Engineer: The target is a DUF4242 domain-containing protein from Bacteria.
Target sequence: MPKFLIEREIPGAGNLSTQELQAISQKSCSVLQSMGPQIQWVQSYVTGDKIYCVYIAPNEETIREHASQGGFPANRVSEIKSMIDPTTAE
Starting binder: SSESLKELMAFYAKNDSDYIYPLIQVLRERAKKNGKKVSELTPEEIQEAIEEFDRMMEEAMKQQ

Structure prediction before any mutation:
């Protein structure tokens, strides 16, 4: 199943408290539960004004529907074709 | 329904160039009402804020 990287412009994201991040996460999980098991949240990386999310889903339309239901921006959605790290150089 | 949420988001976006994701705005307003910082909210208070956000979304959909 394809994996996607979603870029979300959220001004001030890097200053969100643990509780604010918890609430965002709980809302995301609520939407995922309503959409069913074909969309899965893997991980997110929170930066100063942007959150980068990694999801497994059948297509970009499913990713954008999750964003729409949760009120999350989805400024750019890219399919992840491969992953590399230092072991790839070996 | 997903279009109604987008309209609510667009409304909040027009109020400030640094607008905050609306659930966060709900959390901050509820914390302020209770004389707390958001970092002091309990898990129950966070859940109550999420439920209020959900009701706001439902109401926005009815007003289309």
């Amino acid at each position: 199943m394809p994996k996607f990287l979603i870029e979300r412009e959220i001004p001030g994201a890097g200053n969100l408290s643990t509780q604010e991040l918890q609430a965002i996460s709980q809302k995301s999980c609520s939407v995922l539960q309503s959409m069913g098991p074909q969309i899965q949240w893997v991980q997110s990386y929170v930066t100063g004004d942007k959150i980068y999310c990694v999801y497994i889903a059948p297509n970009e339309e499913t990713i954008r529907e999750h964003a729409s239901q949760g009120g999350f921006p989805a400024n750019r959605v890219s399919e992840i074709k491969s992953m590399i790290d230092p072991t790839t150089a070996e | 329904s997903s279009e109604s949420l987008k309209e609510l988001m667009a409304f909040y976006a027009k109020n400030d160039s640094d607008y905050i994701y609306p659930l966060i705005q709900v959390l901050r307003e509820r914390a302020k009402k209770n004389g707390k910082k958001v970092s002091e909210l309990t898990p129950e208070e966070i859940q109550e804020a999420i439920e209020e956000f959900d009701r706001m979304m439902e109401e926005a959909m009815k007003q289309q």
Every structure here is computed, and so is every verdict on binding, which is judged from the predicted interface and not from a measurement.

Engineer: The first trial makes two changes to the binder, R28M in helix 2 and D54M in helix 3. Do they confer improved recognition of the target?

Analyst: No, predicted recognition worsens, so the starting design stays the parent. In the parent, R28 forms a salt bridge with the target's E20, and D54 forms one with the target's K27. With both replaced, the model no longer settles on a trustworthy placement of the binder. A likely reason is that methionine carries no charge, which leaves E20 and K27 without partners. The trial can't say which loss matters more.

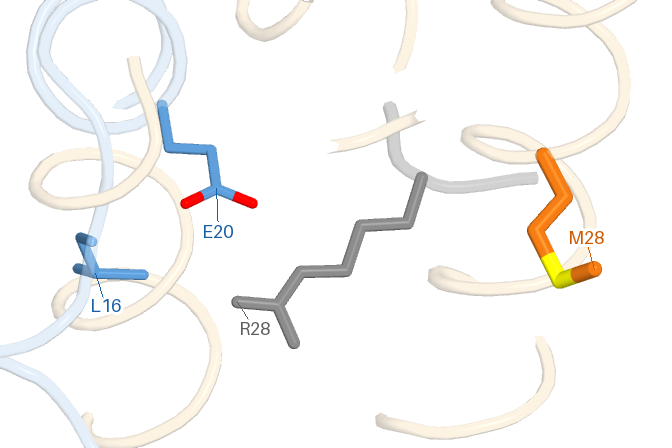
R28M, with the old side chain in gray, the new one in orange and the target's L16 and E20 in blue, the variant laid onto the earlier design's pose. In every panel, a dashed line is a polar contact in that particular model; the text counts only contacts that most of the models share.

Engineer: Next is D18N, a single change in the loop before helix 2. How would you characterise the binding outcome?

Analyst: Improved binding, by prediction, and N18 is carried forward. D18 only grazes the target's P11, whereas N18 packs against the target's P73. The whole pose shifts too. The binder's Y19 gains a backbone-to-backbone hydrogen bond with the target's G71, and I20 reaches the target's I24, while Y21 gives up its contacts with I24, G70 and G71. My inference is that the aspartate's charge had no partner here, and neutral asparagine sits more easily beside a proline.

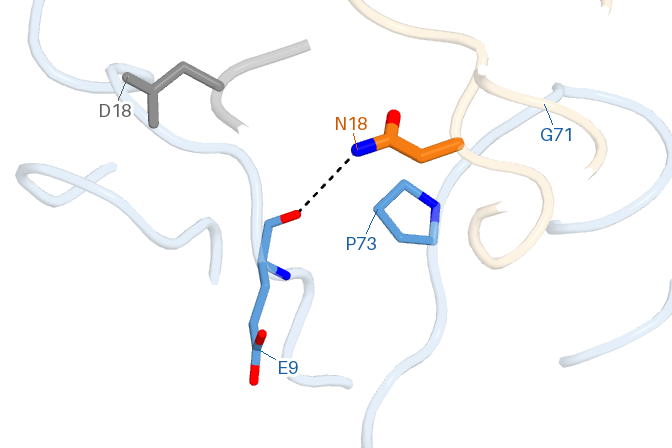
D18N near the target's E9, G71 and P73, with the old binder laid onto the new pose.

Engineer: Now I24F in helix 2, together with L41M in the loop before helix 3. What's the likely effect?

Analyst: Likely a large loss in binding, so the parent keeps I24 and L41. I24 packs on the target's L16 and E20, while L41 merely brushes the target's Q19. In the variant, no reliable placement survives. Phenylalanine is bulkier than isoleucine and may not fit where I24 sits, but L41M came along with it, so the blame can't be fixed on either.

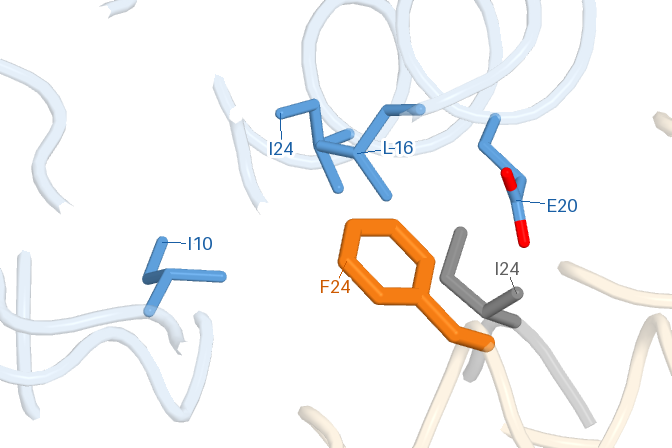
I24F near the target's I10, L16, E20 and I24.

Engineer: Then Y19L, in the loop before helix 2, with I50V in helix 3. Is this variant predicted to strengthen or weaken binding to the target?

Analyst: Predicted to strengthen it, and both changes join the parent. L19 keeps everything Y19 had, the packing on the target's G71 and the backbone hydrogen bond with it. V50 holds on to the target's A23 and K27 but lets go of Q26. Elsewhere, L23 now reaches the target's I24 and P43 reaches Q22, although Q47 loses a hydrogen bond to Q26. Perhaps the smaller side chains let the surfaces settle closer, though the two changes can't be separated.

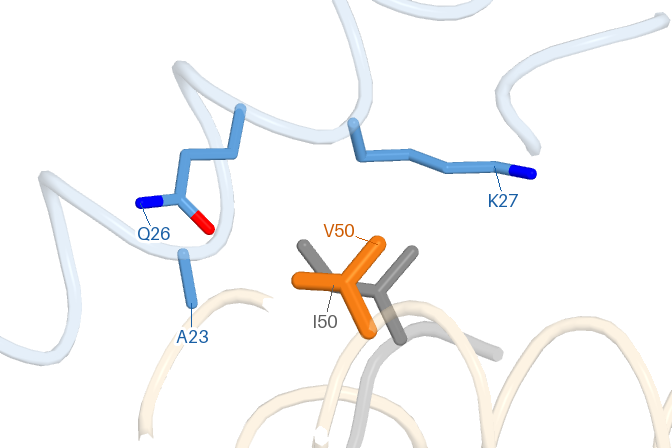
I50V near the target's A23, Q26 and K27.

Engineer: The next trial pairs S39A, in the loop before helix 3, with D54E in helix 3. Do they confer improved recognition?

Analyst: No, predicted recognition worsens by a wide margin, and the parent keeps S39 and D54. S39 hardly meets the target's Q19, but D54 both packs on K27 and forms a salt bridge with it. The variant has no dependable placement. Glutamate keeps the negative charge but is longer, so the spacing to K27 may matter as well as the charge. That remains a suspicion, since S39A changed at the same time.

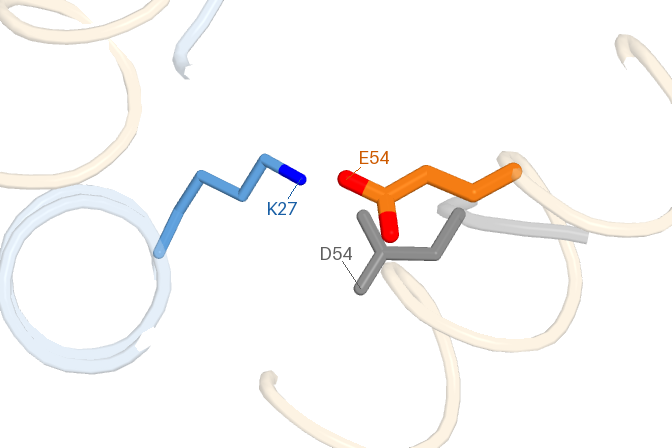
D54E near the target's K27, with the variant laid onto the earlier design's pose.

Engineer: Four changes come together now: E7R and M9V in helix 1, and I46T and Q47R in helix 3. How would you characterise the binding outcome?

Analyst: Unchanged binding, as far as the prediction can tell, so none of the four is kept. Positions 7 and 9 have no lasting contact with the target before or after. I46 packs on the target's Q19, Q22, A23 and Q26, whereas T46 forms hydrogen bonds to Q22 and Q26 instead. R47 keeps the backbone hydrogen bond to Q26 and the packing on it. A fair inference is that threonine trades greasy contact for polar contact at little net cost, which glutamines allow.

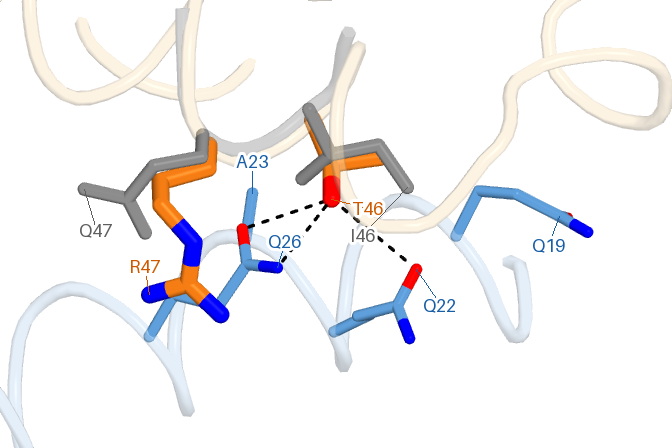
I46T and Q47R near the target's Q19, Q22, A23 and Q26.

Engineer: Back to helix 2 with R28N alone. What's the likely effect?

Analyst: Likely a large loss in binding, and R28 stays in the parent. The arginine's salt bridge with the target's E20 is gone, and the predicted complex loses any confident arrangement. This time nothing else changed, so the effect belongs to position 28. Asparagine is polar but shorter and uncharged, which suggests that polarity alone can't stand in for a positive charge facing E20.

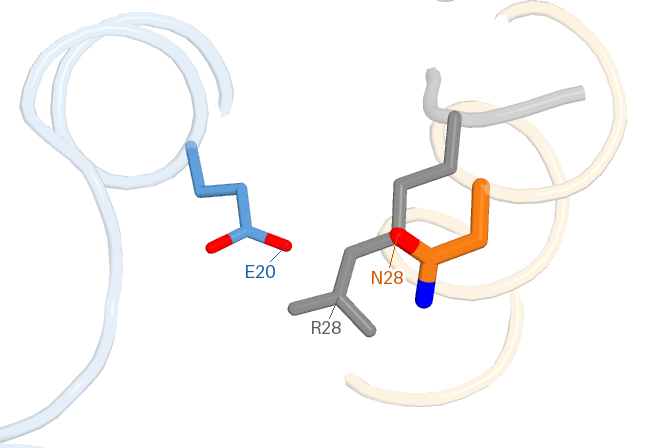
R28N near the target's E20.

Engineer: The next pair is F11Y in helix 1 and Q47R in helix 3. Is this variant predicted to strengthen or weaken binding?

Analyst: Predicted to weaken it severely, so the parent is unchanged. F11 has no steady contact with the target, and Q47 both packs on the target's Q26 and hydrogen-bonds to it through its backbone. The variant's placement can't be trusted. Q47R came out level in the earlier group of four, so suspicion leans towards F11Y, whose added hydroxyl might upset the binder's own packing. The contacts don't prove it.

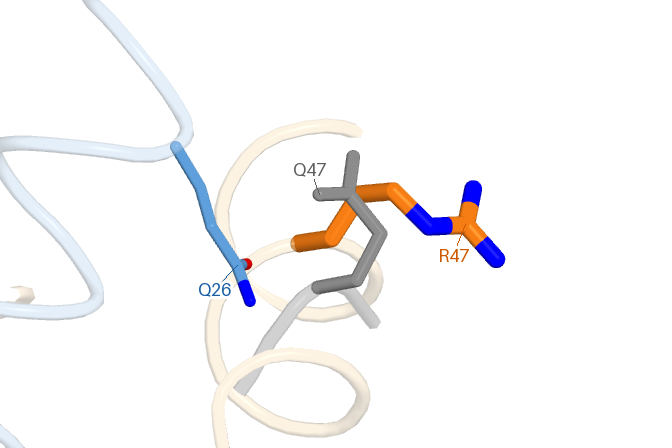
Q47R near the target's Q26, with the variant laid onto the earlier design's pose.

Engineer: Now N18I, again in the loop before helix 2. Does it confer improved recognition?

Analyst: No, predicted recognition worsens greatly, and N18 stays. N18 packs on the target's P73, but I18 finds no steady partner at all. Further along, L23 loses the target's I24 and I46 loses Q26, while the binder's I24 gains L16. Isoleucine is greasy and branched, and it seems a poor substitute for a small polar side chain in this loop. As the only change, it carries the whole effect.

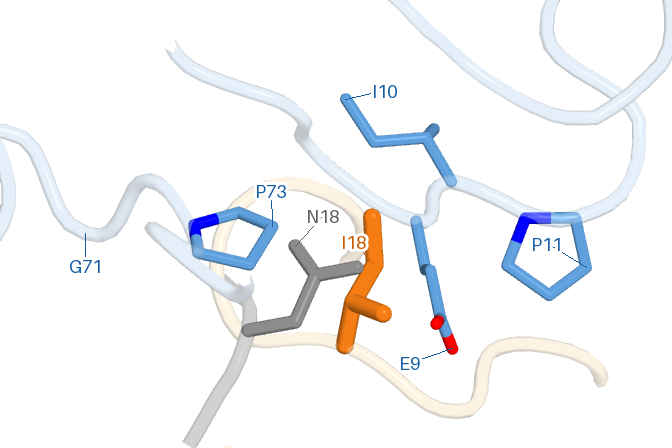
N18I near the target's E9, I10, P11, G71 and P73.

Engineer: L41K, in the loop before helix 3, comes with V50I in helix 3. How would you characterise the binding outcome?

Analyst: Strongly impaired binding, by prediction, so L41 and V50 remain. K41 brushes the target's Q19 just as L41 did. I50 still packs on the target's A23 but swaps K27 for Q26. Nearby, L23 loses the target's I24 and P43 loses Q22. The larger isoleucine may push neighbouring contacts aside, but the added lysine charge could equally be at fault.

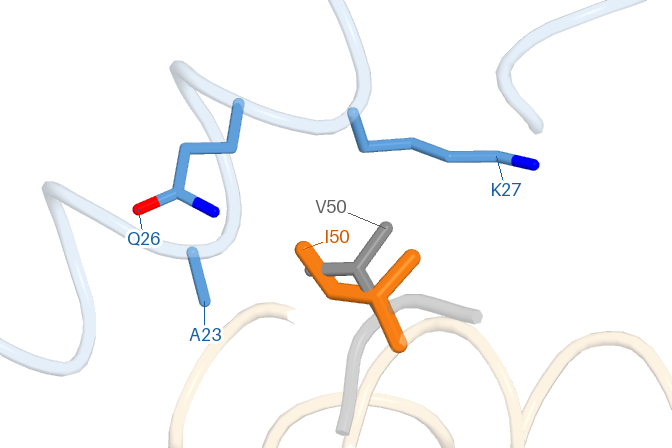
V50I near the target's A23, Q26 and K27.

Engineer: R28K next, on its own in helix 2. What's the likely effect?

Analyst: Likely no real change, so the parent keeps arginine. K28 only skims the target's E20 where R28 makes a salt bridge, and the binder's I24 loses its contact with the target's I24. Even so, the prediction holds level. The probable reason is that lysine is still positively charged opposite a negative E20, which asparagine and methionine are not.

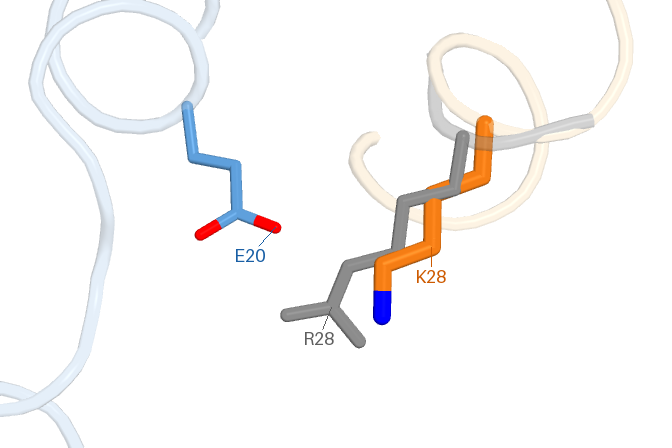
R28K near the target's E20.

Engineer: Two loop serines now turn acidic: S17D before helix 2 and S39E before helix 3. Is this variant predicted to strengthen or weaken binding?

Analyst: Predicted to strengthen it, and both D17 and E39 go into the parent. The contacts hardly explain why. D17 lightly touches the target's G71, F72 and P73, where S17 touched only G71. E39 grazes the target's S17 and Q19, and V38 loses its packing on Q19. The gain belongs to the pair, and nothing here separates them.

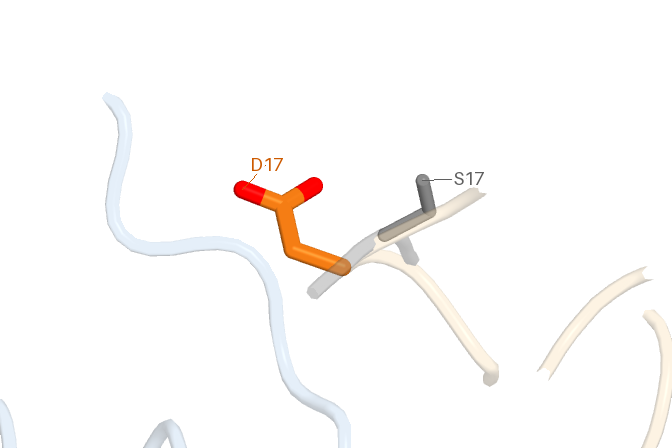
S17D, with no target residue close enough to be drawn.

Engineer: Another group of four: N15H in the loop after helix 1, L23M in helix 2, and I46V and Q47R in helix 3. Do they confer improved recognition?

Analyst: Yes, predicted recognition improves, and all four are carried forward. H15 stays clear of the target, as N15 did. M23 keeps the target's A23 and I24 and adds K27. V46 holds the same four residues as I46: Q19, Q22, A23 and Q26. R47 keeps its backbone hydrogen bond to Q26 but loses the packing, and the binder's I24 loses the target's I24. Methionine is long and flexible, which may help it reach K27, but the credit is shared.

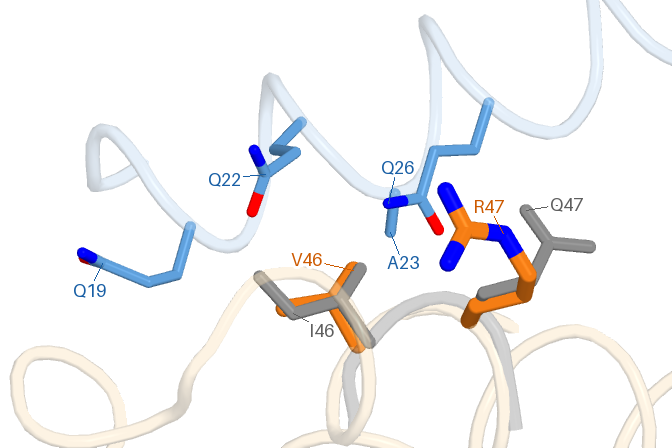
I46V and Q47R near the target's Q19, Q22, A23 and Q26.

Engineer: I24V in helix 2 and V50R in helix 3 come next. How would you characterise the binding outcome?

Analyst: Severely impaired binding, by prediction, so I24 and V50 stay. V24 still packs on the target's E20 and even adds L16. R50 gains a hydrogen bond to Q26 and keeps K27, but loses the greasy contact with A23. Y21 also picks up I10 and P11. More contacts don't mean a better prediction here. One plausible reason is that arginine puts a positive charge against the target's positive K27, though I24V isn't cleared.

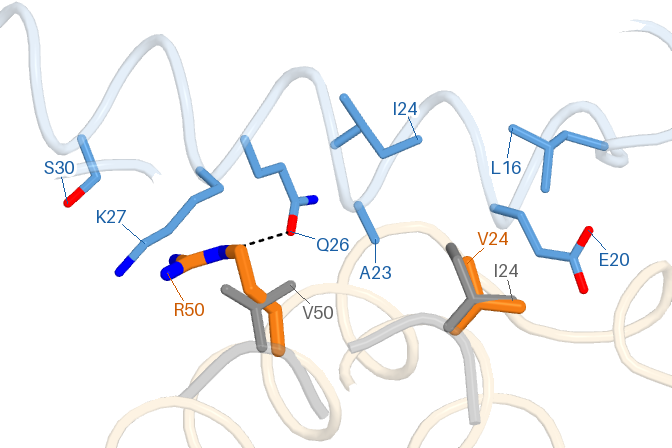
V50R and I24V near the target's L16, E20, A23, I24, Q26, K27 and S30.

Engineer: L19I, in the loop before helix 2, is paired with R28A in helix 2. What's the likely effect?

Analyst: Likely a large loss in binding, and the parent keeps L19 and R28. I19 retains the backbone hydrogen bond with the target's G71 and also packs on G70. A28, however, has no steady contact, so the salt bridge with E20 disappears. V38 loses E20 as well. The missing positive charge is the likelier culprit, given what R28N did alone, but L19I isn't ruled out.

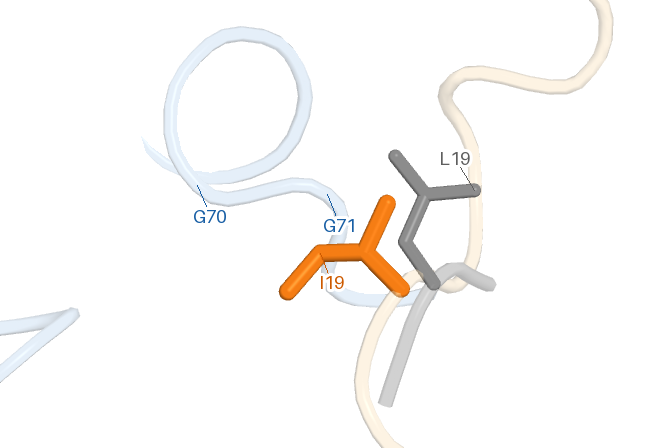
L19I near the target's G70 and G71.

Engineer: Then V46H, a single change in helix 3. Is it predicted to strengthen or weaken binding?

Analyst: Predicted to weaken it badly, so V46 stays. Valine packs on the target's Q19, Q22, A23 and Q26, and with histidine the model finds no convincing placement. Polarity alone doesn't explain this, because threonine held level here in a mixed trial. Histidine's rigid ring may be what fits poorly where compact, branched side chains do well.

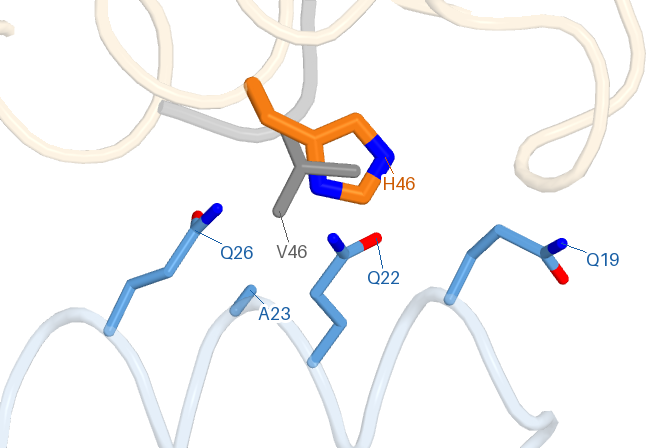
V46H near the target's Q19, Q22, A23 and Q26.

Engineer: And M61K, near the end of helix 3. Does it confer improved recognition?

Analyst: Yes, predicted recognition improves, and K61 joins the parent. Neither M61 nor K61 has a steady contact with the target, so the interface doesn't explain the gain. Lysine does suit a water-facing surface better than greasy methionine, but that is only a general guess.

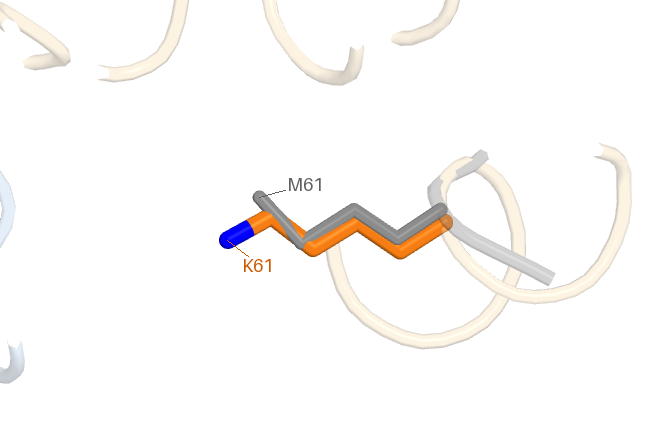
M61K, with no target residue close enough to be drawn.

Engineer: Which design stands as the overall best?

Analyst: The parent with K61, predicted to bind far better than the starting design. It carries N15H, S17D, D18N, Y19L, L23M, S39E, I46V, Q47R, I50V and M61K.
Final binder: SSESLKELMAFYAKHDDNLIYPMIQVLRERAKKNGKKVEELTPEEVREAVEEFDRMMEEAKKQQ

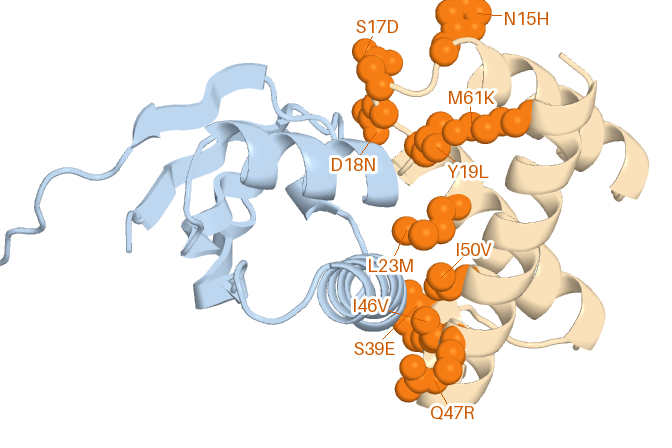
The whole final complex, with the target in pale blue, the binder in pale orange, and the side chains that differ from the start as orange spheres.

Engineer: So what does this target want from a binder?

Analyst: The predictions favor charge pairing at two places. Position 28 needs a positive side chain facing the target's E20: arginine or lysine serves, while asparagine alone fails badly. Position 54 appears to want aspartate against K27, though its replacements were always tested alongside other changes.

Between those charges, the predictions favor modest greasy side chains. Position 46 suits valine or isoleucine against Q19, Q22, A23 and Q26, and a histidine is best avoided. Valine looks best at 50, on A23 and K27, with arginine a doubtful choice. Isoleucine is the safe option at 24, and leucine or methionine at 23, but those rest on mixed trials.

In the loop before helix 2, position 18 wants asparagine beside P73, not aspartate or isoleucine. Position 19 contributes a backbone hydrogen bond to G71 that tyrosine, leucine and isoleucine all keep, with leucine in the best design. Position 47 likewise holds Q26 through its backbone, as either glutamine or arginine.

Avoid removing the charge at 28, and don't judge a change by its number of contacts. The gains from S17D with S39E, and from M61K, remain largely unexplained.